A lysine projects from a loop of the yeast ubiquitin-like protein Mdy2, and the starting antibody Fv meets it with a salt bridge, a hydrogen bond and a backbone pairing. All structures and binding changes here come from computation, not measurement.

Target sequence: MAHHHHHHVDDDDKMDNAAVHLTLKKIQAPKFSIEHDFSPSDTILQIKQHLISEEKASHISEIKLLLKGKVLHDNLFLSDLKVTPANSTITVMIKPNP

Starting design: VH: EVQLQQSGAELVKPGASVKLSCKASGYTFTDHDMHWVKQRPGQGLEWIGLIDPKDDITYYNEKFKTRATLTVDKSSSTAYMQLSSLTSEDSAVYYCARGSGNEYYNYLDVWGTGTTVTVSS VL: QIVLTQSPALMAASPGEKVTITCSVSSSVSSSYLHWYQQKSETSPKPWIYGASNLESGVPIRFSGSGSGTSYSLTISSLEAEDAATYYCQQTLDLPPTFGGGTKLEIK

Computed backbone of the complex, before any changes:
Amino acid sequence: MAHHHHHHVDDDDKMDNAAVHLTLKKIQAPKFSIEHDFSPSDTILQIKQHLISEEKASHISEIKLLLKGKVLHDNLFLSDLKVTPANSTITVMIKPNP
Amino acid sequence: EVQLQQSGAELVKPGASVKLSCKASGYTFTDHDMHWVKQRPGQGLEWIGLIDPKDDITYYNEKFKTRATLTVDKSSSTAYMQLSSLTSEDSAVYYCARGSGNEYYNYLDVWGTGTTVTVSS
Amino acid sequence: QIVLTQSPALMAASPGEKVTITCSVSSSVSSSYLHWYQQKSETSPKPWIYGASNLESGVPIRFSGSGSGTSYSLTISSLEAEDAATYYCQQTLDLPPTFGGGTKLEIK
């Protein structure tokens, strides 16, 4: 039986509701650090859209996101990130506007 | 008084590695990112990279990315730079420098004493 | 990456003269992201002017900074002997932050 003596841990519908808590940190001036909860089914593109909705950037094409020094491509699902509490900060690079 | 005290001069052979230290005092170490800058005579100042002590986020100049490693020890308020595969082109003075912490300007408002590295056979 | 070109690379001037050092930037930056450092022989650089025109604490008022876009300058209204140094501009708009090649100012 799949249900042992464990807690009744996340069946199908609870996996979709688990939040992915991220800190979005821009290290270029002007600097910012903002936090947001995303769905595991969101993609990197949704992070970029959130930054635009927060008026941190004007266009998706201006934004580059990194985790552990690696560029995160738009189609990558957040459930595929190896995010831990100690490593939940996404580095935000935004193309300079003169 | 804010100070960045750097480790003493290093004399090393080509192909070796060096680990330089930068001891910070007089401020909250995690409130400012730490930058590293190289200075060769006649070539001016060259930015190596930065580390934010709050969360260990680093960013490197592409020129140094494969050979430089920036770390911090928050318990001792000390930043480190390790540089590997040394050549004579690495002979320089290396500075640590504190970011101003101002989210808008973020210039280098305090510089360390500098460490001279000499790479010779 | 953004390239900063300083001019002149080397100059000499007499006490009391007005000195202007320029920093040309390969793409437009906001003045908030253009800074200057002073470095004397055998010492670490010191912050000098930040955000193009703001004097760091302790910098004499004979120094001023100006400029916008791709062209910036540092001016000394009346040169003092203690101003002999190398001056570097820096941009912090984009990563990597980059420095100009420096202007070495000597006293005649």
């Amino acid at each position: 039986m799949a249900h042992h003596h464990h807690h009744h841990v996340d069946d199908d519908d609870k996996m979709d509701n688990a939040a992915v808590h991220l800190t979005l940190k821009k290290i270029q001036a002007p600097k910012f650090s903002i936090e947001h909860d995303f769905s595991p089914s969101d993609t990197i593109l949704q992070i970029k859209q959130h930054l635009i909705s927060e008026e941190k950037a004007s266009h998706i094409s201006e934004i580059k996101l990194l985790l552990k020094g690696k560029v995160l491509h738009d189609n990558l699902f957040l459930s595929d990130l190896k995010v831990t509490p100690a490593n939940s900060t996404i580095t935000v690079m935004i193309k300079p506007n003169p | 008084e804010v100070q960045l005290q750097q480790s003493g001069a290093e004399l090393v052979k080509p192909g070796a590695s060096v680990k330089l230290s930068c001891k910070a005092s007089g401020y909250t170490f995690t409130d400012h990112d730490m930058h590293w800058v190289k200075q060769r005579p006649g070539q001016g100042l060259e930015w190596i990279g930065l580390i934010d002590p709050k969360d260990d986020i680093t960013y490197y100049n592409e020129k140094f990315k494969t050979r430089a490693t920036l770390t911090v020890d928050k318990s001792s308020s000390t930043a480190y730079m390790q540089l590997s595969s040394l050549t004579s082109e690495d002979s320089a003075v290396y500075y640590c420098a504190r970011g101003s912490g101002n989210e808008y300007y973020n210039y280098l408002d305090v510089w360390g004493t500098g460490t001279t590295v000499t790479v010779s056979s | 990456q953004i390239v900063l070109t300083q001019s002149p690379a080397l100059m000499a001037a007499s006490p009391g003269e007005k000195v202007t050092i320029t920093c040309s930037v390969s793409s437009s930056v906001s003045s908030s992201y253009l800074h200057w450092y002073q470095q004397k022989s055998e010492t670490s650089p010191k912050p000098w002017i930040y955000g193009a025109s703001n004097l760091e604490s302790g910098v004499p008022i004979r120094f001023s900074g100006s400029g916008s876009g791709t062209s910036y300058s540092l001016t000394i209204s009346s040169l003092e002997a203690e101003d002999a140094a190398t001056y570097y501009c820096q941009q912090t708009l984009d990563l990597p932050p980059t420095f100009g090649g420096g202007t070495k100012l000597e006293i005649k």

H: and L: mark the heavy and light chains, each numbered sequentially, and unprefixed residues are the target's. That lysine, K31, is held by H:D33, H:E103 and H:N106. On the neighboring strands, K25 pairs with H:D52 and H:D55, while M93, together with loop residue I27, offers a hydrophobic patch to H:Y59 and L:L95. Each mutant is made from, and compared with, the best design so far.

Is the L:L95→Y mutant a weaker or stronger partner for the target? Stronger, by prediction, and it is kept. In CDR-L3, leucine lies against I27, Q28 and M93, whereas tyrosine touches only the last two. H:L50 takes up I27, and L:D94 trades Q28 and P96 for a salt bridge with K95. A broad ring may cover this patch better.

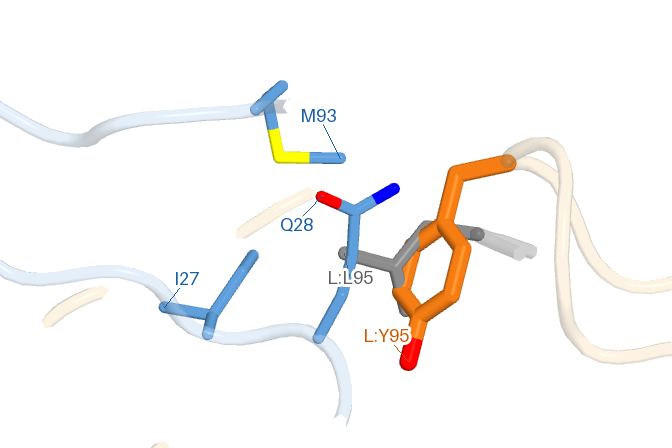
L:L95→Y is shown with I27, Q28 and M93, the old side chain gray, the new one orange and target residues blue. Only one of the repeated predictions is pictured each time, with dashes for its possible hydrogen bonds; the description keeps to bonds found in a majority of the models.

Suppose only mutants that improve binding are worth making: does L:Y95→F qualify? It doesn't; predicted binding is about flat, so tyrosine stays. Phenylalanine regains I27 and H:E103 pairs with the K31 backbone, but L:D94 lets go of K95. The hydroxyl therefore seems dispensable.

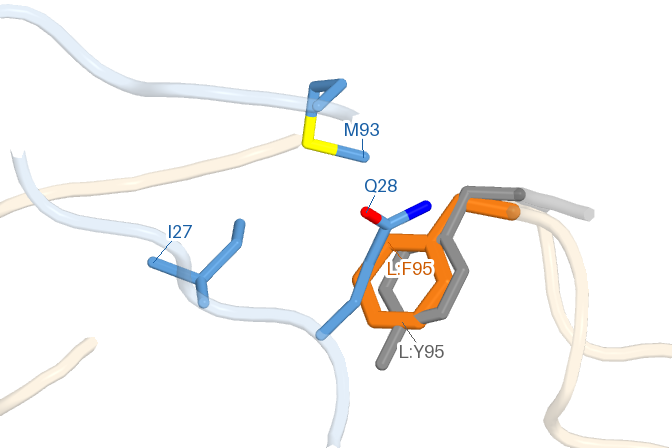
L:Y95→F is shown with I27, Q28 and M93.

Should you worry that H:D55→E + H:N102→Q + H:E103→S + L:L93→F might wreck binding? Somewhat: binding is predicted to worsen, and the set is dropped. H:Q102 gains a hydrogen bond to the K31 backbone, H:S103 only grazes that loop, and L:F93 spreads over K95, P96 and P98 without leucine's backbone bond to Q28. H:E55 keeps its salt bridge but stops packing against K25, and H:D52 turns from K25 to K31. A looser hold on K25 may outweigh the gains.

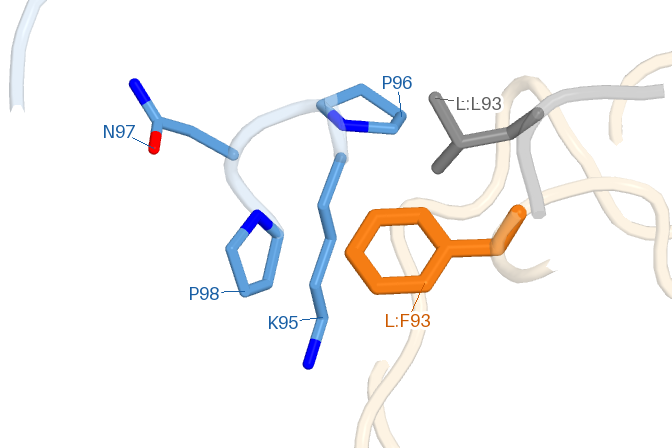
L:L93→F is shown with K95, P96, N97 and P98.

Does H:D52→G + H:Y59→F + H:Y105→E + L:L93→F make a weaker or stronger partner? Far weaker, it appears, with no reliable complex predicted. The mutations remove an acid paired with K25, take the hydroxyl from the ring over I27 and M93, and alter residues near A29 and P96. The blame cannot be assigned to any one.

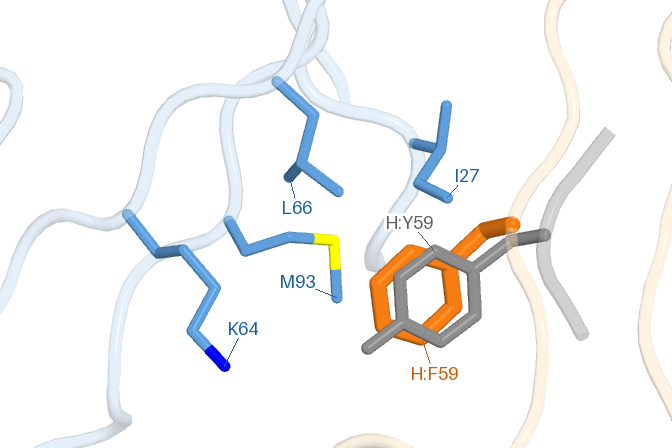
H:Y59→F is shown with I27, K64, L66 and M93.

If the budget covers only improvements, does H:D52→N qualify? It doesn't; predicted binding falls sharply, and the antibody finds no convincing placement. Asparagine has nearly the shape of aspartate but cannot form its salt bridge with K25. In this background, a neutral polar group seems a poor substitute for that CDR-H2 charge.

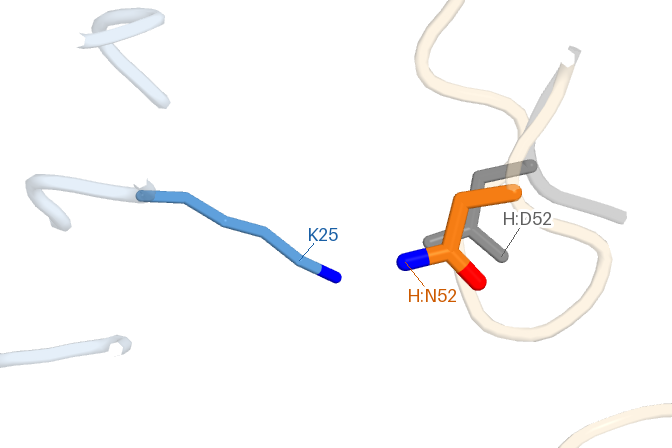
H:D52→N is shown with K25.

Is there reason to fear H:N102→D + H:E103→R + L:E56→V + L:Y95→F? No, the set is predicted to enhance binding, and it is carried forward. In CDR-H3, H:E103 only skims the K31 loop, whereas arginine packs against K31, pairs backbone to backbone and adds another hydrogen bond to its main chain. H:D102 comes near K31, H:N106 bonds to it, and H:Y104 settles on P30. L:V56 stays clear of the target, and L:F95, earlier neutral alone, again reaches I27. The closer grip on the loop is a plausible cause.

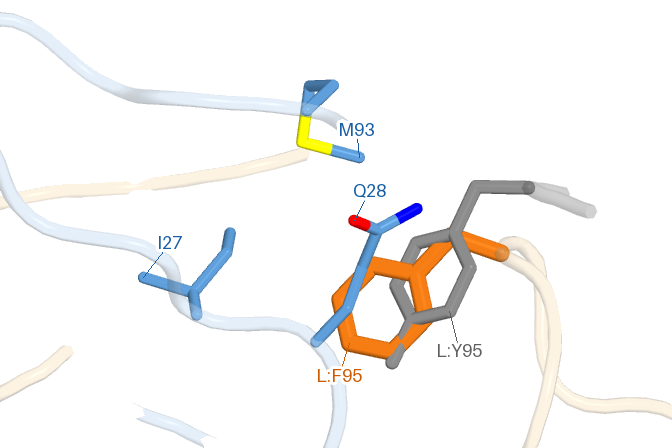
L:Y95→F is shown with I27, Q28 and M93.

Is L:Y33→R + L:F95→W a weaker or stronger partner? Much weaker, the prediction suggests, and no trustworthy structure emerges. L:Y33 in CDR-L1 rests on A29, whose methyl group offers nothing to a charge, and tryptophan may be too bulky for the space beside I27, Q28 and M93. Either could be responsible.

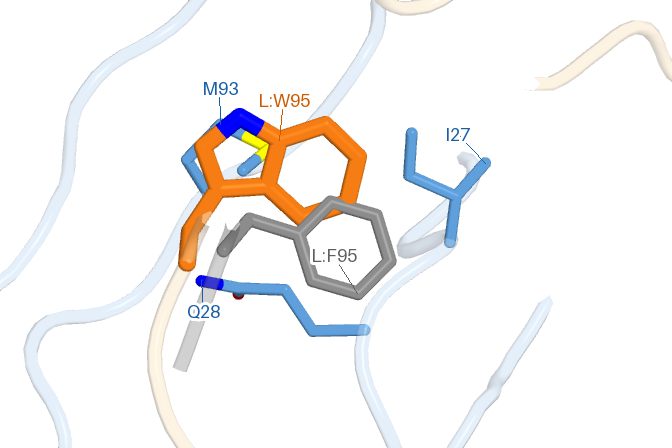
L:F95→W, laid onto the earlier design's pose, is shown with I27, Q28 and M93.

Would H:I57→T + H:Y104→W + L:T92→I + L:F95→L earn a place among the improvements? No; computed binding drops steeply, leaving the arrangement uncertain. The side chains on T89 and the I27 patch shrink, while those by P30 and A29 grow. Returning to leucine undoes an earlier gain, but its share of the damage is unknown.

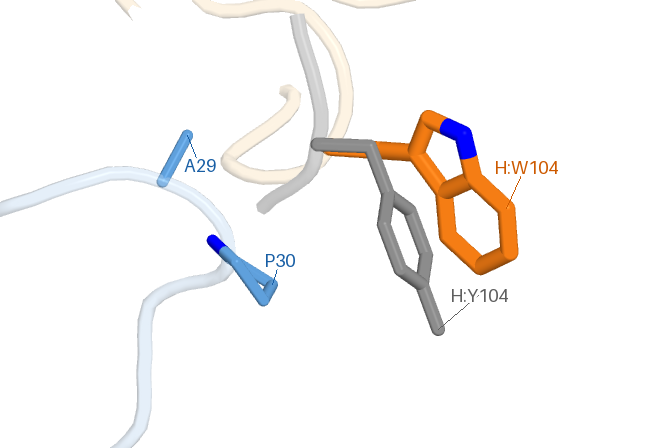
H:Y104→W, laid onto the earlier design's pose, is shown with A29 and P30.

Should H:Y59→V be a worry? Yes, binding is predicted to worsen greatly. This CDR-H2 tyrosine spans I27 and M93, but valine reaches only I27. Although H:I57 also moves against I27, it does not replace the contact with M93. Being hydrophobic is apparently not enough here without the reach.

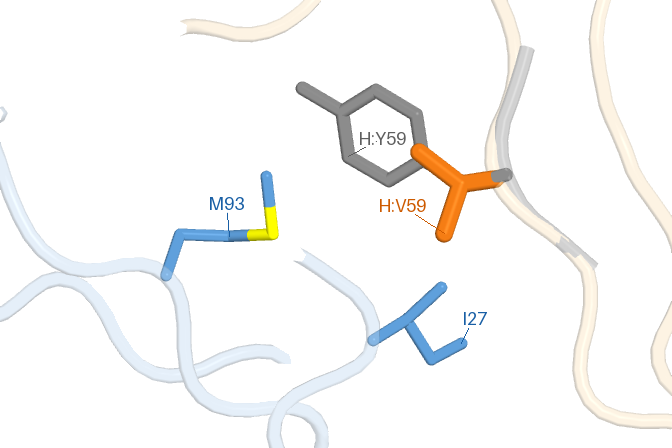
H:Y59→V is shown with I27 and M93.

Does L:V29→I give a weaker or stronger partner? Apparently neither, by prediction, so valine stays. Neither side chain makes lasting contact with the target from this CDR-L1 position, which probably leaves the extra carbon little to do.

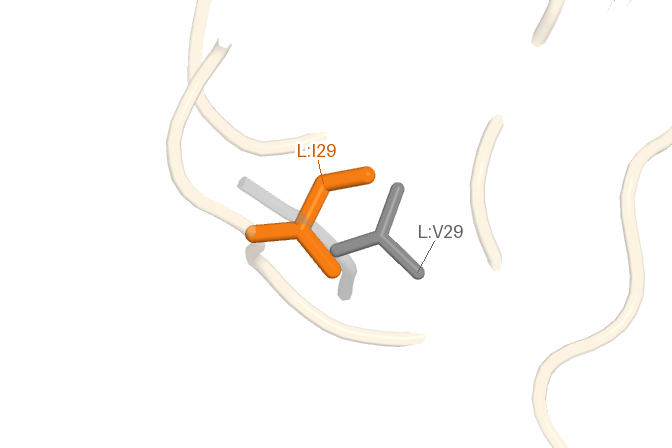
L:V29→I is shown, with no target residue near enough to draw.

With only gains worth pursuing, does H:D33→E + H:D52→I + H:N106→S + L:V29→I qualify? It qualifies; predicted binding goes up, and all four mutations are kept. In CDR-H1, the longer H:E33 preserves the salt bridge with K31, while H:S106 gives up asparagine's hydrogen bond to it. H:R103 gains P30, and L:I29 brushes P98. H:I52 abandons the K25 salt bridge and lies loosely by K25 and I27, so that acid is not indispensable. Isoleucine may suit these hydrocarbon surroundings better than asparagine or glycine, though the contacts do not explain the gain.

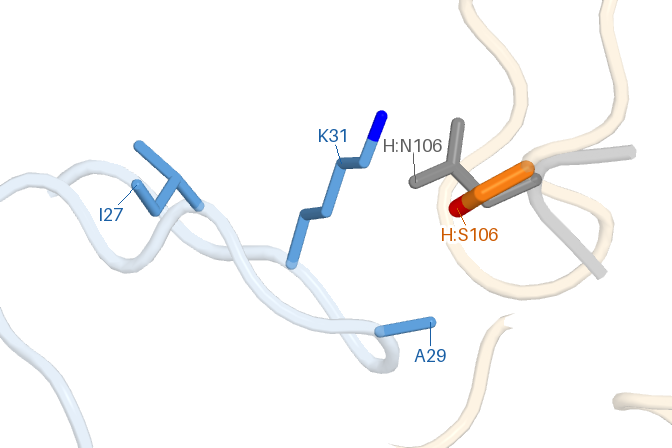
H:N106→S is shown with I27, A29 and K31.

Might H:D102→S wreck binding? Yes, a large loss is predicted, with no dependable complex. The aspartate only just reaches K31, so direct contact hardly accounts for this. Its charge may attract the lysine from a distance or help shape CDR-H3, although earlier designs manage with asparagine here.

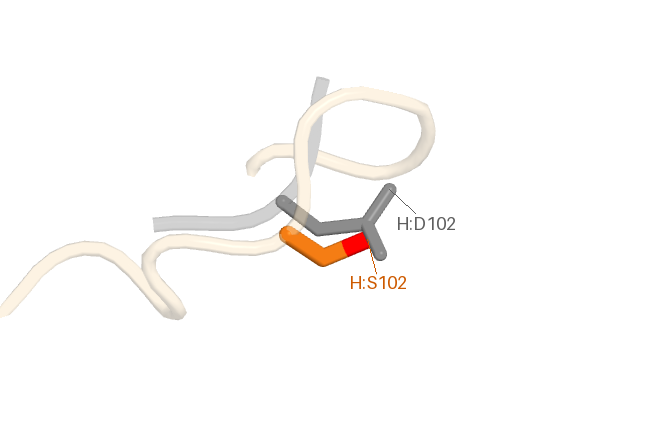
H:D102→S is shown laid onto the earlier design's pose, with no target residue near enough to draw.

Is H:E33→N + L:D94→Y the weaker or the stronger partner? Far weaker, it appears, as the prediction settles on no clear binding mode. Asparagine cannot replace the salt bridge to K31, and tyrosine puts a large ring where a small acid rests against P96. Losing the salt bridge is a likely cause, but neither mutation is tested alone.

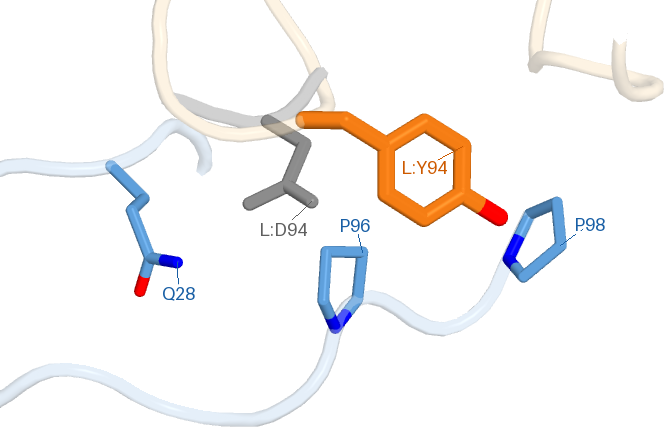
L:D94→Y, laid onto the earlier design's pose, is shown with Q28, P96 and P98.

Does H:Y104→E + L:P97→Y deserve a share of a budget reserved for improvements? It does; computed binding rises, and both mutations are adopted. Tyrosine at H:104 lies against P30, whereas glutamate merely skirts A29 and P30, and H:R103 also leaves P30. Neither residue at L:97 steadily touches the target. The contacts do not explain the result, though added negative charge could suit this lysine-rich site.

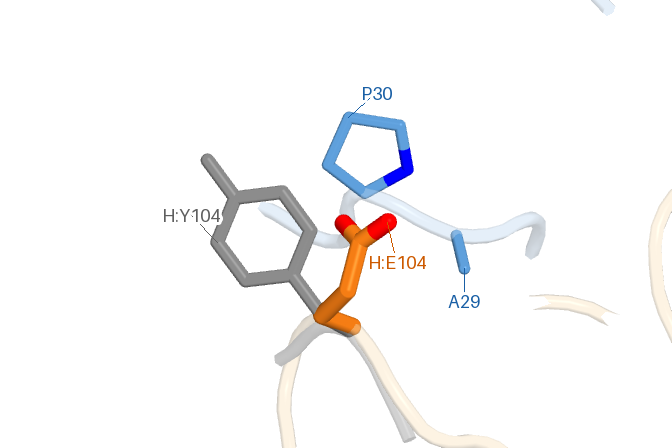
H:Y104→E is shown with A29 and P30.

Should you be uneasy about H:D102→S + H:R103→Y + H:S106→M + L:F95→L? Yes, binding is predicted to be much worse, and no credible complex results. The set replaces the arginine bonded to the K31 backbone, enlarges the serine near A29 and K31, and removes a ring from the I27 patch. H:D102→S, already damaging alone, may be enough to explain it.

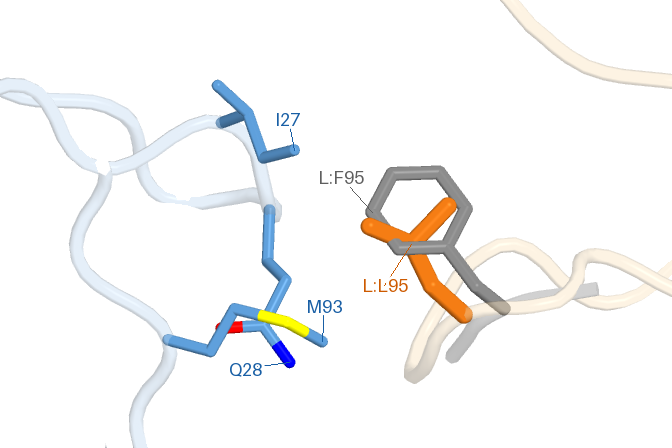
L:F95→L is shown with I27, Q28 and M93.

The best design overall, predicted to bind far better than the start, carries H:D33→E + H:D52→I + H:N102→D + H:E103→R + H:Y104→E + H:N106→S + L:V29→I + L:E56→V + L:L95→F + L:P97→Y.

Final design: VH: EVQLQQSGAELVKPGASVKLSCKASGYTFTDHEMHWVKQRPGQGLEWIGLIIPKDDITYYNEKFKTRATLTVDKSSSTAYMQLSSLTSEDSAVYYCARGSGDREYSYLDVWGTGTTVTVSS VL: QIVLTQSPALMAASPGEKVTITCSVSSSISSSYLHWYQQKSETSPKPWIYGASNLVSGVPIRFSGSGSGTSYSLTISSLEAEDAATYYCQQTLDFPYTFGGGTKLEIK

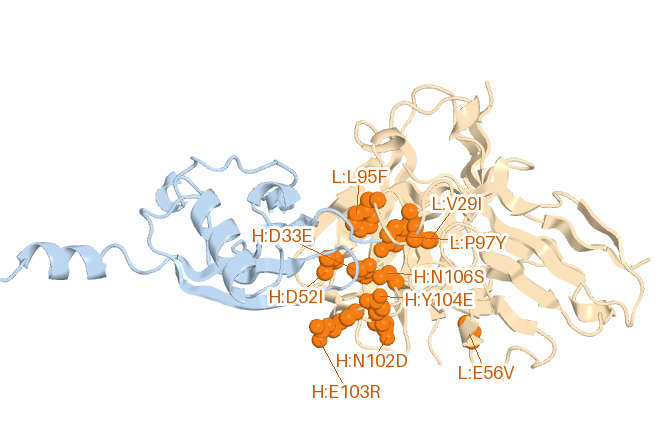
The whole final complex is shown with the target pale blue, the binder pale orange and side chains that differ from the start as orange spheres.

For this target, the predictions favor acids facing the lysines: H:E33 on K31, H:D102 nearby, and H:D55 on K25, where it also bonds to T89. They favor aromatic rings over I27 and M93, with tyrosine at H:59 and phenylalanine or tyrosine at L:95. H:R103 holds the K31 backbone, while L:Y33 on A29, L:L93 on P96 and P98, and L:D94 on Q28 and P96 complete the interface. The clearest things to avoid are valine at H:59, serine at H:102 and asparagine at H:52, although isoleucine is accepted there alongside other mutations. Neutralizing H:33, or putting leucine or tryptophan at L:95, also looks risky, though that evidence comes mainly from combined mutations.